Swapping residues in a minibinder against an AtpZ/AtpI family protein

The target is an AtpZ/AtpI family protein from Sphingobacteriaceae.

Target sequence: MKPKRDRSDFQKEGKAYVYYTGLGFQMIATIGVFAFIGYKIDMAKKGDVGIYTGLFSLVGVCVSLYSTIRSVLNKK

Starting binder: SKEELLAIAEVIAHIAERVARGLQRELIEEIEELERRAPDDPEARRRIAELRIVLPPQNAAIEFALELFFFSVRRAINND

Computed backbone of the complex, before any changes:
Amino acid sequence: MKPKRDRSDFQKEGKAYVYYTGLGFQMIATIGVFAFIGYKIDMAKKGDVGIYTGLFSLVGVCVSLYSTIRSVLNKK
Amino acid sequence: SKEELLAIAEVIAHIAERVARGLQRELIEEIEELERRAPDDPEARRRIAELRIVLPPQNAAIEFALELFFFSVRRAINND
Repeated sequence: MKPKRDRSDFQKEGKAYVYYTGLGFQMIATIGVFAFIGYKIDMAKKGDVGIYTGLFSLVGVCVSLYSTIRSVLNKK
Repeated sequence: SKEELLAIAEVIAHIAERVARGLQRELIEEIEELERRAPDDPEARRRIAELRIVLPPQNAAIEFALELFFFSVRRAINND
């Protein structure tokens, strides 16, 4: 005899948790990619962190928010 | 001149934050609609909980990006 509800609920909760945790990681990765692009531009121009790193970071957070919100609102 | 650059940076940061918060509003409105439409539906309640999980990481990401932006601005100004 096995506990009926625990196995099924655990599987569903595990998948949902991984999905939403993965969205958080995706946001950080998106921001990081944009910031890195800005960093490379700054290194080519000044050899140090400058304004492009910051500007691309702002764009990155907006892109990551849009992508994440569209992903979760379209999830069925 | 440095004061002018900082003022421009504050305007840019304010605009970016308003855009980010505007994007979040779509998610918050969906949560509120589900709460209004089906308060006793277990499926709707589960969906609300799932959507609420994303808000704290988003808030942290917005704040982090704003802090990094101002760090970059100050770095650019002081290196001149």

All structures and effects on binding here are computed, so however believable they look, none has been measured.

1. L23M/E50F is expected to reduce affinity relative to the starting binder. M23 keeps leucine's contact with target Y66 and also reaches C62 and L65. F50, however, gives up glutamate's hydrogen bond and packing with target Y20 and lies against Y19 and V72 instead. Losing that polar anchor may outweigh the added nonpolar contact.

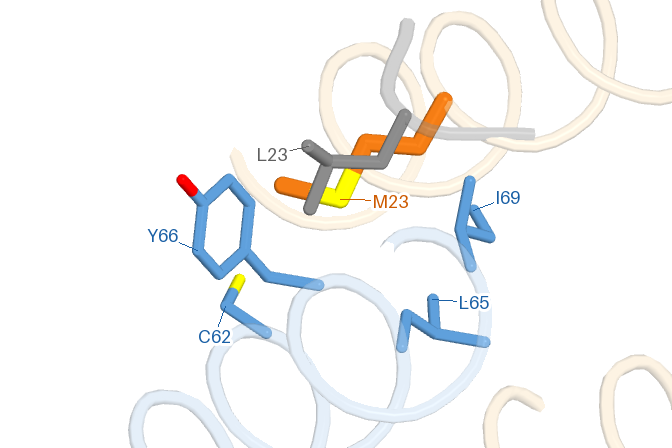
L23M near target C62, L65, Y66 and I69, with the old side chain gray, the new one orange and target residues blue. Throughout, dashed lines are the polar contacts of just the one model drawn; the text follows the consensus of the predictions, so the two can differ.

2. For R47E/A65S/V73K, the expectation is sharply reduced affinity, and no reliable complex emerges. In the starting binder, R47 hydrogen-bonds to the backbone of target V72, which glutamate cannot do as a donor. A65 and V73 touch target V61 and I51, so the other swaps put polar groups against greasy ones.

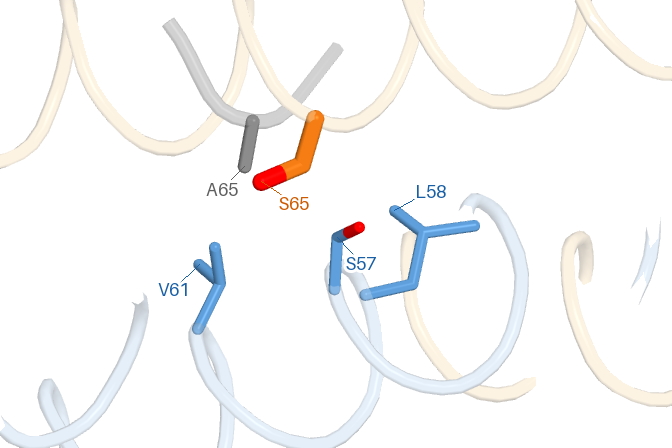
A65S beside target S57, L58 and V61.

3. E30F/A61F is expected to reduce affinity greatly, leaving the binder's placement uncertain. Binder E30 rests against target L73, while A61 only grazes M27, I31 and V61. Such light contact need not mean there is room for a phenyl ring, though either swap could be responsible.

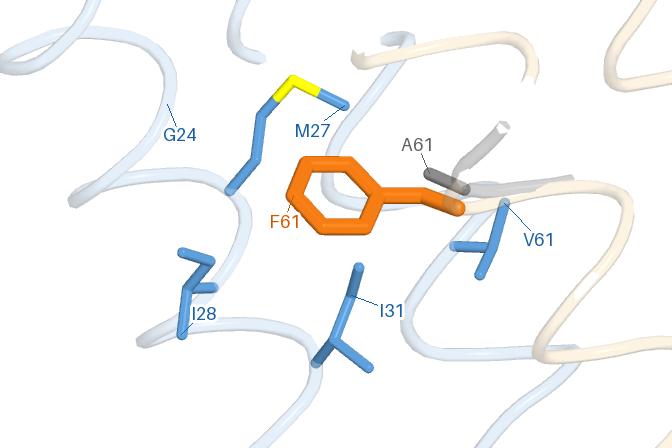
A61F among target G24, M27, I28, I31 and V61.

4. A large drop in affinity is also expected from A16I/Q24E/I62V/L68F, which yields no trustworthy model. The swaps add bulk against target L58 (binder 16) and S57 (68), trim a contact with L65 (62), and put a charge near L65 and I69 (24). Their effects cannot be separated.

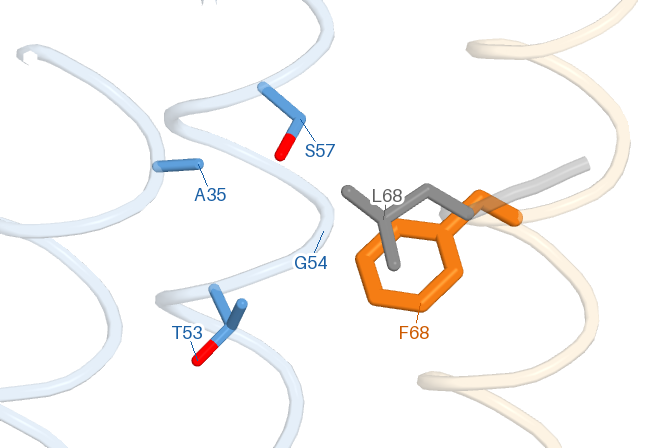
L68F next to target A35, T53, G54 and S57.

5. L51M/L68N is expected to reduce affinity. M51 makes fuller contact with target V72, and N68 replaces leucine's packing against target S57 with a hydrogen bond. Meanwhile, binder S72 loses its bond to the target G54 backbone. A new hydrogen bond may not repay lost nonpolar packing. The starting binder remains the current lead.

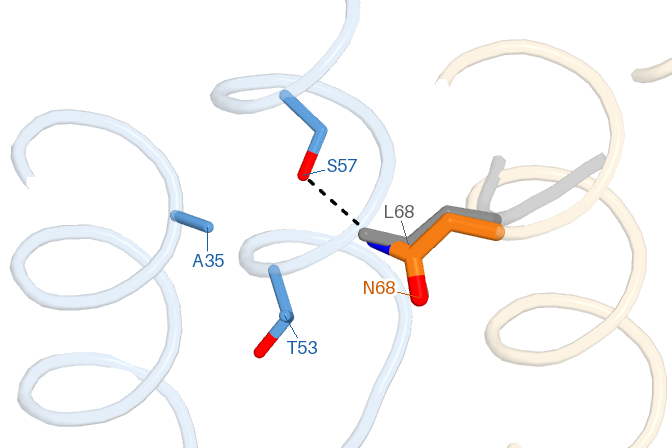
L68N next to target A35, T53 and S57.

6. I15D/E17L/F69Y is expected to enhance affinity and becomes the current lead. Binder positions 15 and 17, on the first helix, have no consistent target contact before or after. Y69, on the second helix, keeps its ring against target G54 and L58 but leaves L55. These contacts do not explain the gain.

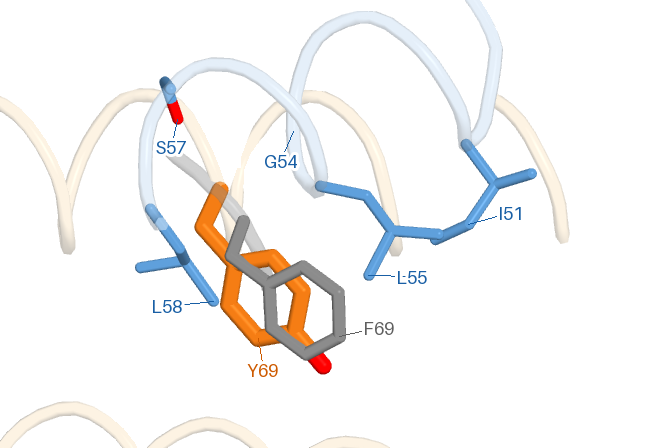
F69Y by target I51, G54, L55, S57 and L58.

7. Compared with this lead, E26K/F64I/R75W is expected to reduce affinity substantially. K26 remains marginal, but I64 loses phenylalanine's packing on target I28 and I31. W75 hydrogen-bonds to target D48 and the V49 backbone, yet cannot replace arginine's salt bridge to D48. Binder N79 also loses its bond to D48, and A76 leaves target G50 and I51. Both the hydrophobic patch and the loop seem less well held.

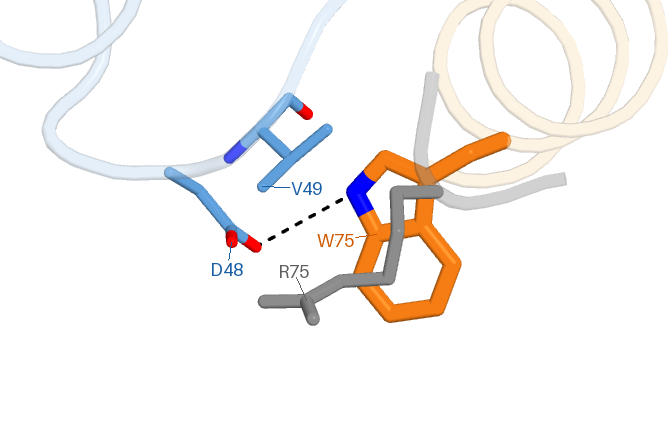
R75W at target D48 and V49.

8. With E26N/E50R/A65R/N79S, expected affinity falls steeply and the docking is unresolved. Binder A65 nestles against target I31 and V61, with its backbone bonded to S57, so a long, charged arginine probably fits badly. The variant also reverses the charge beside target Y20 and shortens the side chain that bonds to target D48.

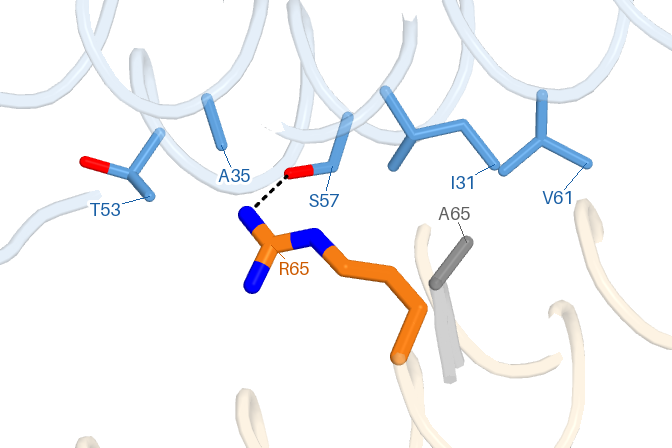
A65R among target I31, A35, T53, S57 and V61.

9. Q24M/E26M/E50Y/V54Y is expected to reduce affinity heavily, with no dependable binding geometry. Binder E50 and V54 both lie against target Y20, and two more rings there could crowd it. The methionines replace residues that only skim target L65, I69 and L73.

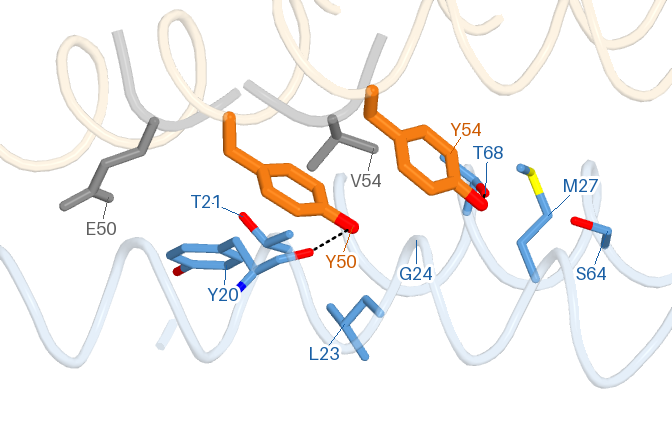
V54Y and E50Y around target Y20, T21, L23, G24, M27 and T68.

10. Strongly reduced affinity is expected for I12A/R46Y/E50R/A65E, and the model cannot settle on an arrangement. Binder I12 and R46 have little or no target contact. Burying a charge against target I31 and V61 is a likely problem, but E50R accompanies both charged swaps at binder 65, so it remains a suspect too.

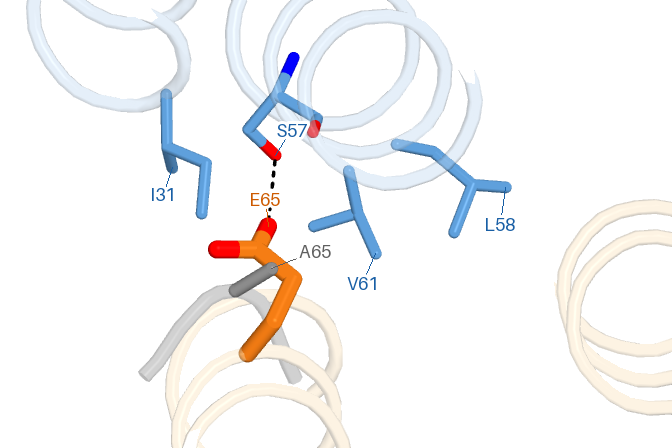
A65E beside target I31, S57, L58 and V61.

11. L23V/E26I/Y69L is expected to reduce affinity markedly and gives no credible complex. Valine shortens the side chain that reaches target Y66, and leucine removes the flat ring lying over target G54 and L58. Glycine leaves a shallow hollow on a helix, which may suit a ring better than a branched chain.

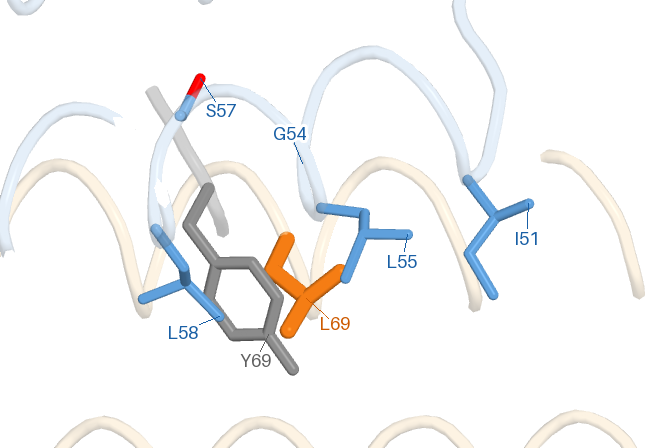
Y69L by target I51, G54, L55, S57 and L58.

12. Q24L/E26F/N79Q should reduce predicted affinity by a wide margin. L24 and F26 still only brush the target near I69, and Q79 keeps the hydrogen bond to target D48. Elsewhere, binder F64 loses target I31, and binder R46 approaches the like-charged target K12. Those shifts may contribute, but they hardly account for so large a drop.

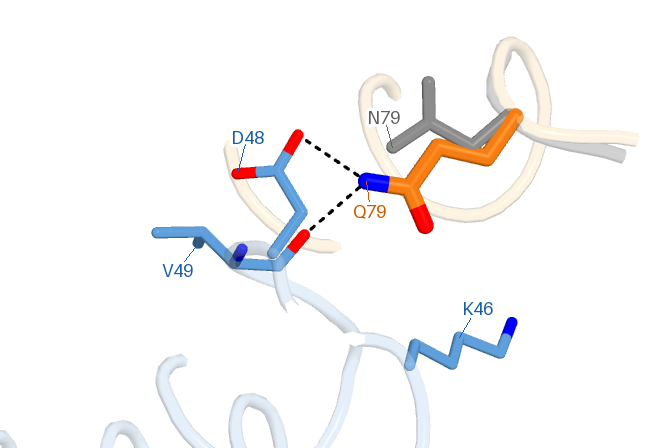
N79Q near target K46, D48 and V49.

13. R75L/N79Q is expected to reduce affinity. L75 touches target V49 but forfeits the salt bridge to D48, and Q79 bonds to the V49 backbone instead of D48. Binder A76 also leaves target G50. The loop's aspartate is left without its partners, which plausibly explains the decline.

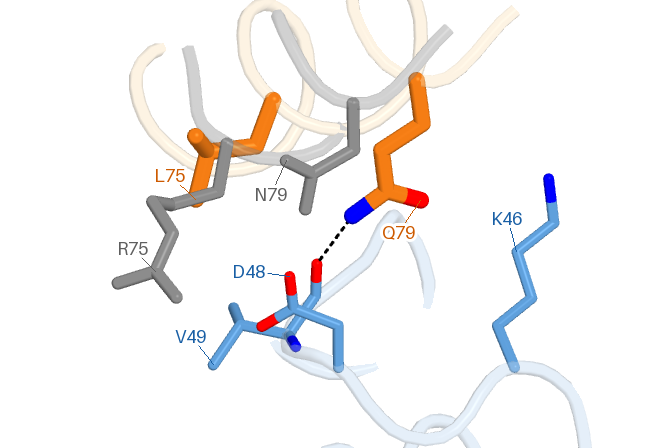
N79Q and R75L near target K46, D48 and V49.

14. I12A/Y69H is expected to enhance affinity, making it the current lead. A12, like isoleucine, scarcely meets target L55 and L58. H69 preserves ring packing on target G54 and L58 and adds a hydrogen bond to the G54 backbone, while binder S72 loses its bonds to the G50 and G54 backbones. Binder E26 gains a salt bridge with target R70. A compact, polar ring may suit this site, although neither swap is tested alone.

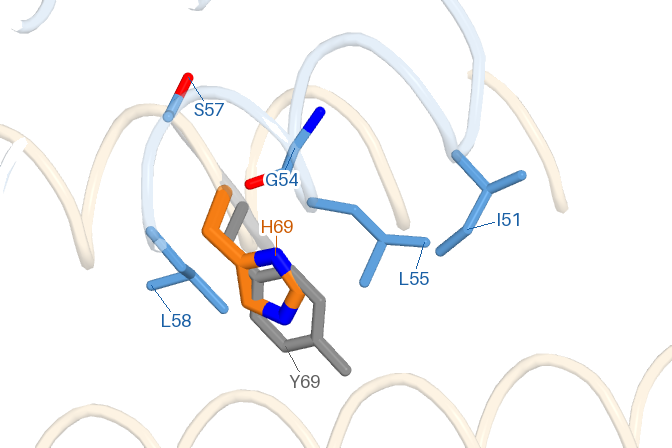
Y69H by target I51, G54, L55, S57 and L58.

15. Expected affinity is greatly reduced by E50D/S72K, whose position on the target cannot be pinned down. Binder S72 sits against target T53, near G50 and G54, where lysine probably lacks room. Aspartate also shortens binder residue 50, whose backbone bonds to target Y20.

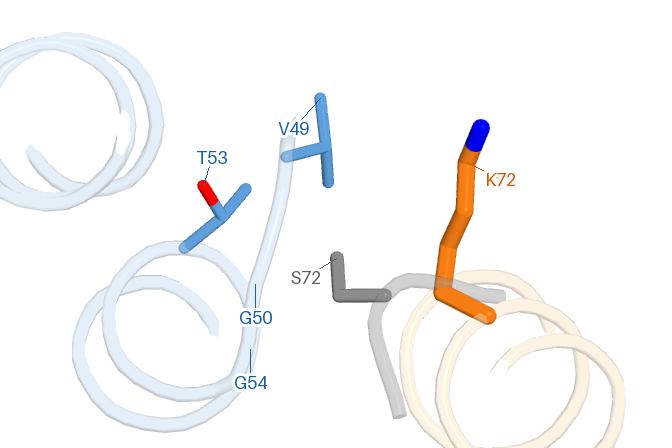
S72K, overlaid on the earlier design's pose, near target V49, G50, T53 and G54.

16. E26K/R47K/A65S is expected to reduce affinity. K26 loses the salt bridge to target R70 and finds no steady replacement, which is a reasonable explanation. K47 still bonds to the target V72 backbone and adds that of K75, while S65 keeps alanine's contacts with target I31 and V61. Serine can evidently be accommodated there, unlike what variant 2 alone might suggest.

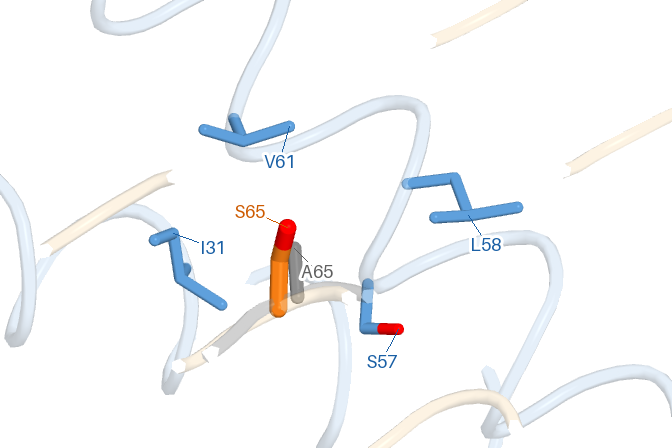
A65S beside target I31, S57, L58 and V61.

17. P57Q/Q58T/E67H/L68I is expected to enhance affinity, and the swaps are kept. Where proline only grazed the target, Q57 hydrogen-bonds to the backbones of Y20 and G24 and rests on T21 and G24. T58 retains contact with target M27, L65 and I69, I68 adds target A35 to S57, and H67 stays clear of the interface. Binder R47 and the E50 side chain now bond to target Y20. Q57 looks the likeliest contributor, and removing proline may also steady the helix, but that is inference.

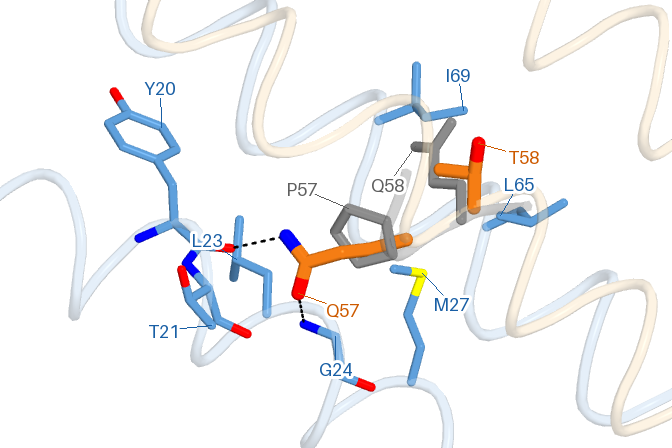
P57Q and Q58T among target Y20, T21, L23, G24, M27, L65 and I69.

Variant 17 is the best overall, with a confidently modelled interface and much higher expected affinity than the start. It carries I12A/I15D/E17L/P57Q/Q58T/E67H/L68I/F69H.

Final binder: SKEELLAIAEVAAHDALRVARGLQRELIEEIEELERRAPDDPEARRRIAELRIVLPQTNAAIEFALHIHFFSVRRAINND

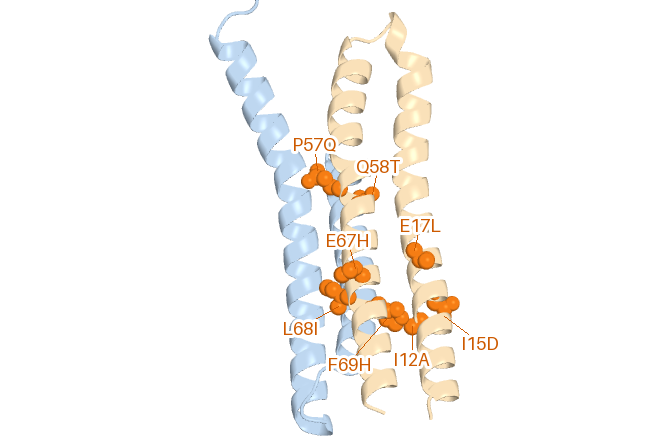
The final complex, with the target pale blue, the binder pale orange and side chains that differ from the start as orange spheres.

The predictions favor a binder whose second helix makes nonpolar contacts in the middle and polar ones at both ends. Around target Y20, they favor hydrogen-bonding side chains at binder 47, 50 and 57, supported by I53 and V54. At the other end, target D48 is best served by a positive charge at binder 75 and an amide at 79.

In between, the favored pattern is binder F64 over target I28 and I31, an aliphatic residue at 68, a ring at 69 over target G54 and L58, and small side chains at 61, 65 and 72. Binder T58 and I62 cover target L65, while A16, V19 and L23 on the first helix line target L58, C62 and Y66.

The predictions argue against bulk or charge at the small positions, aromatics or arginine at binder 50, and giving up the salt bridge to target D48. Since every variant combines swaps, these preferences are inferred from patterns and not established residue by residue.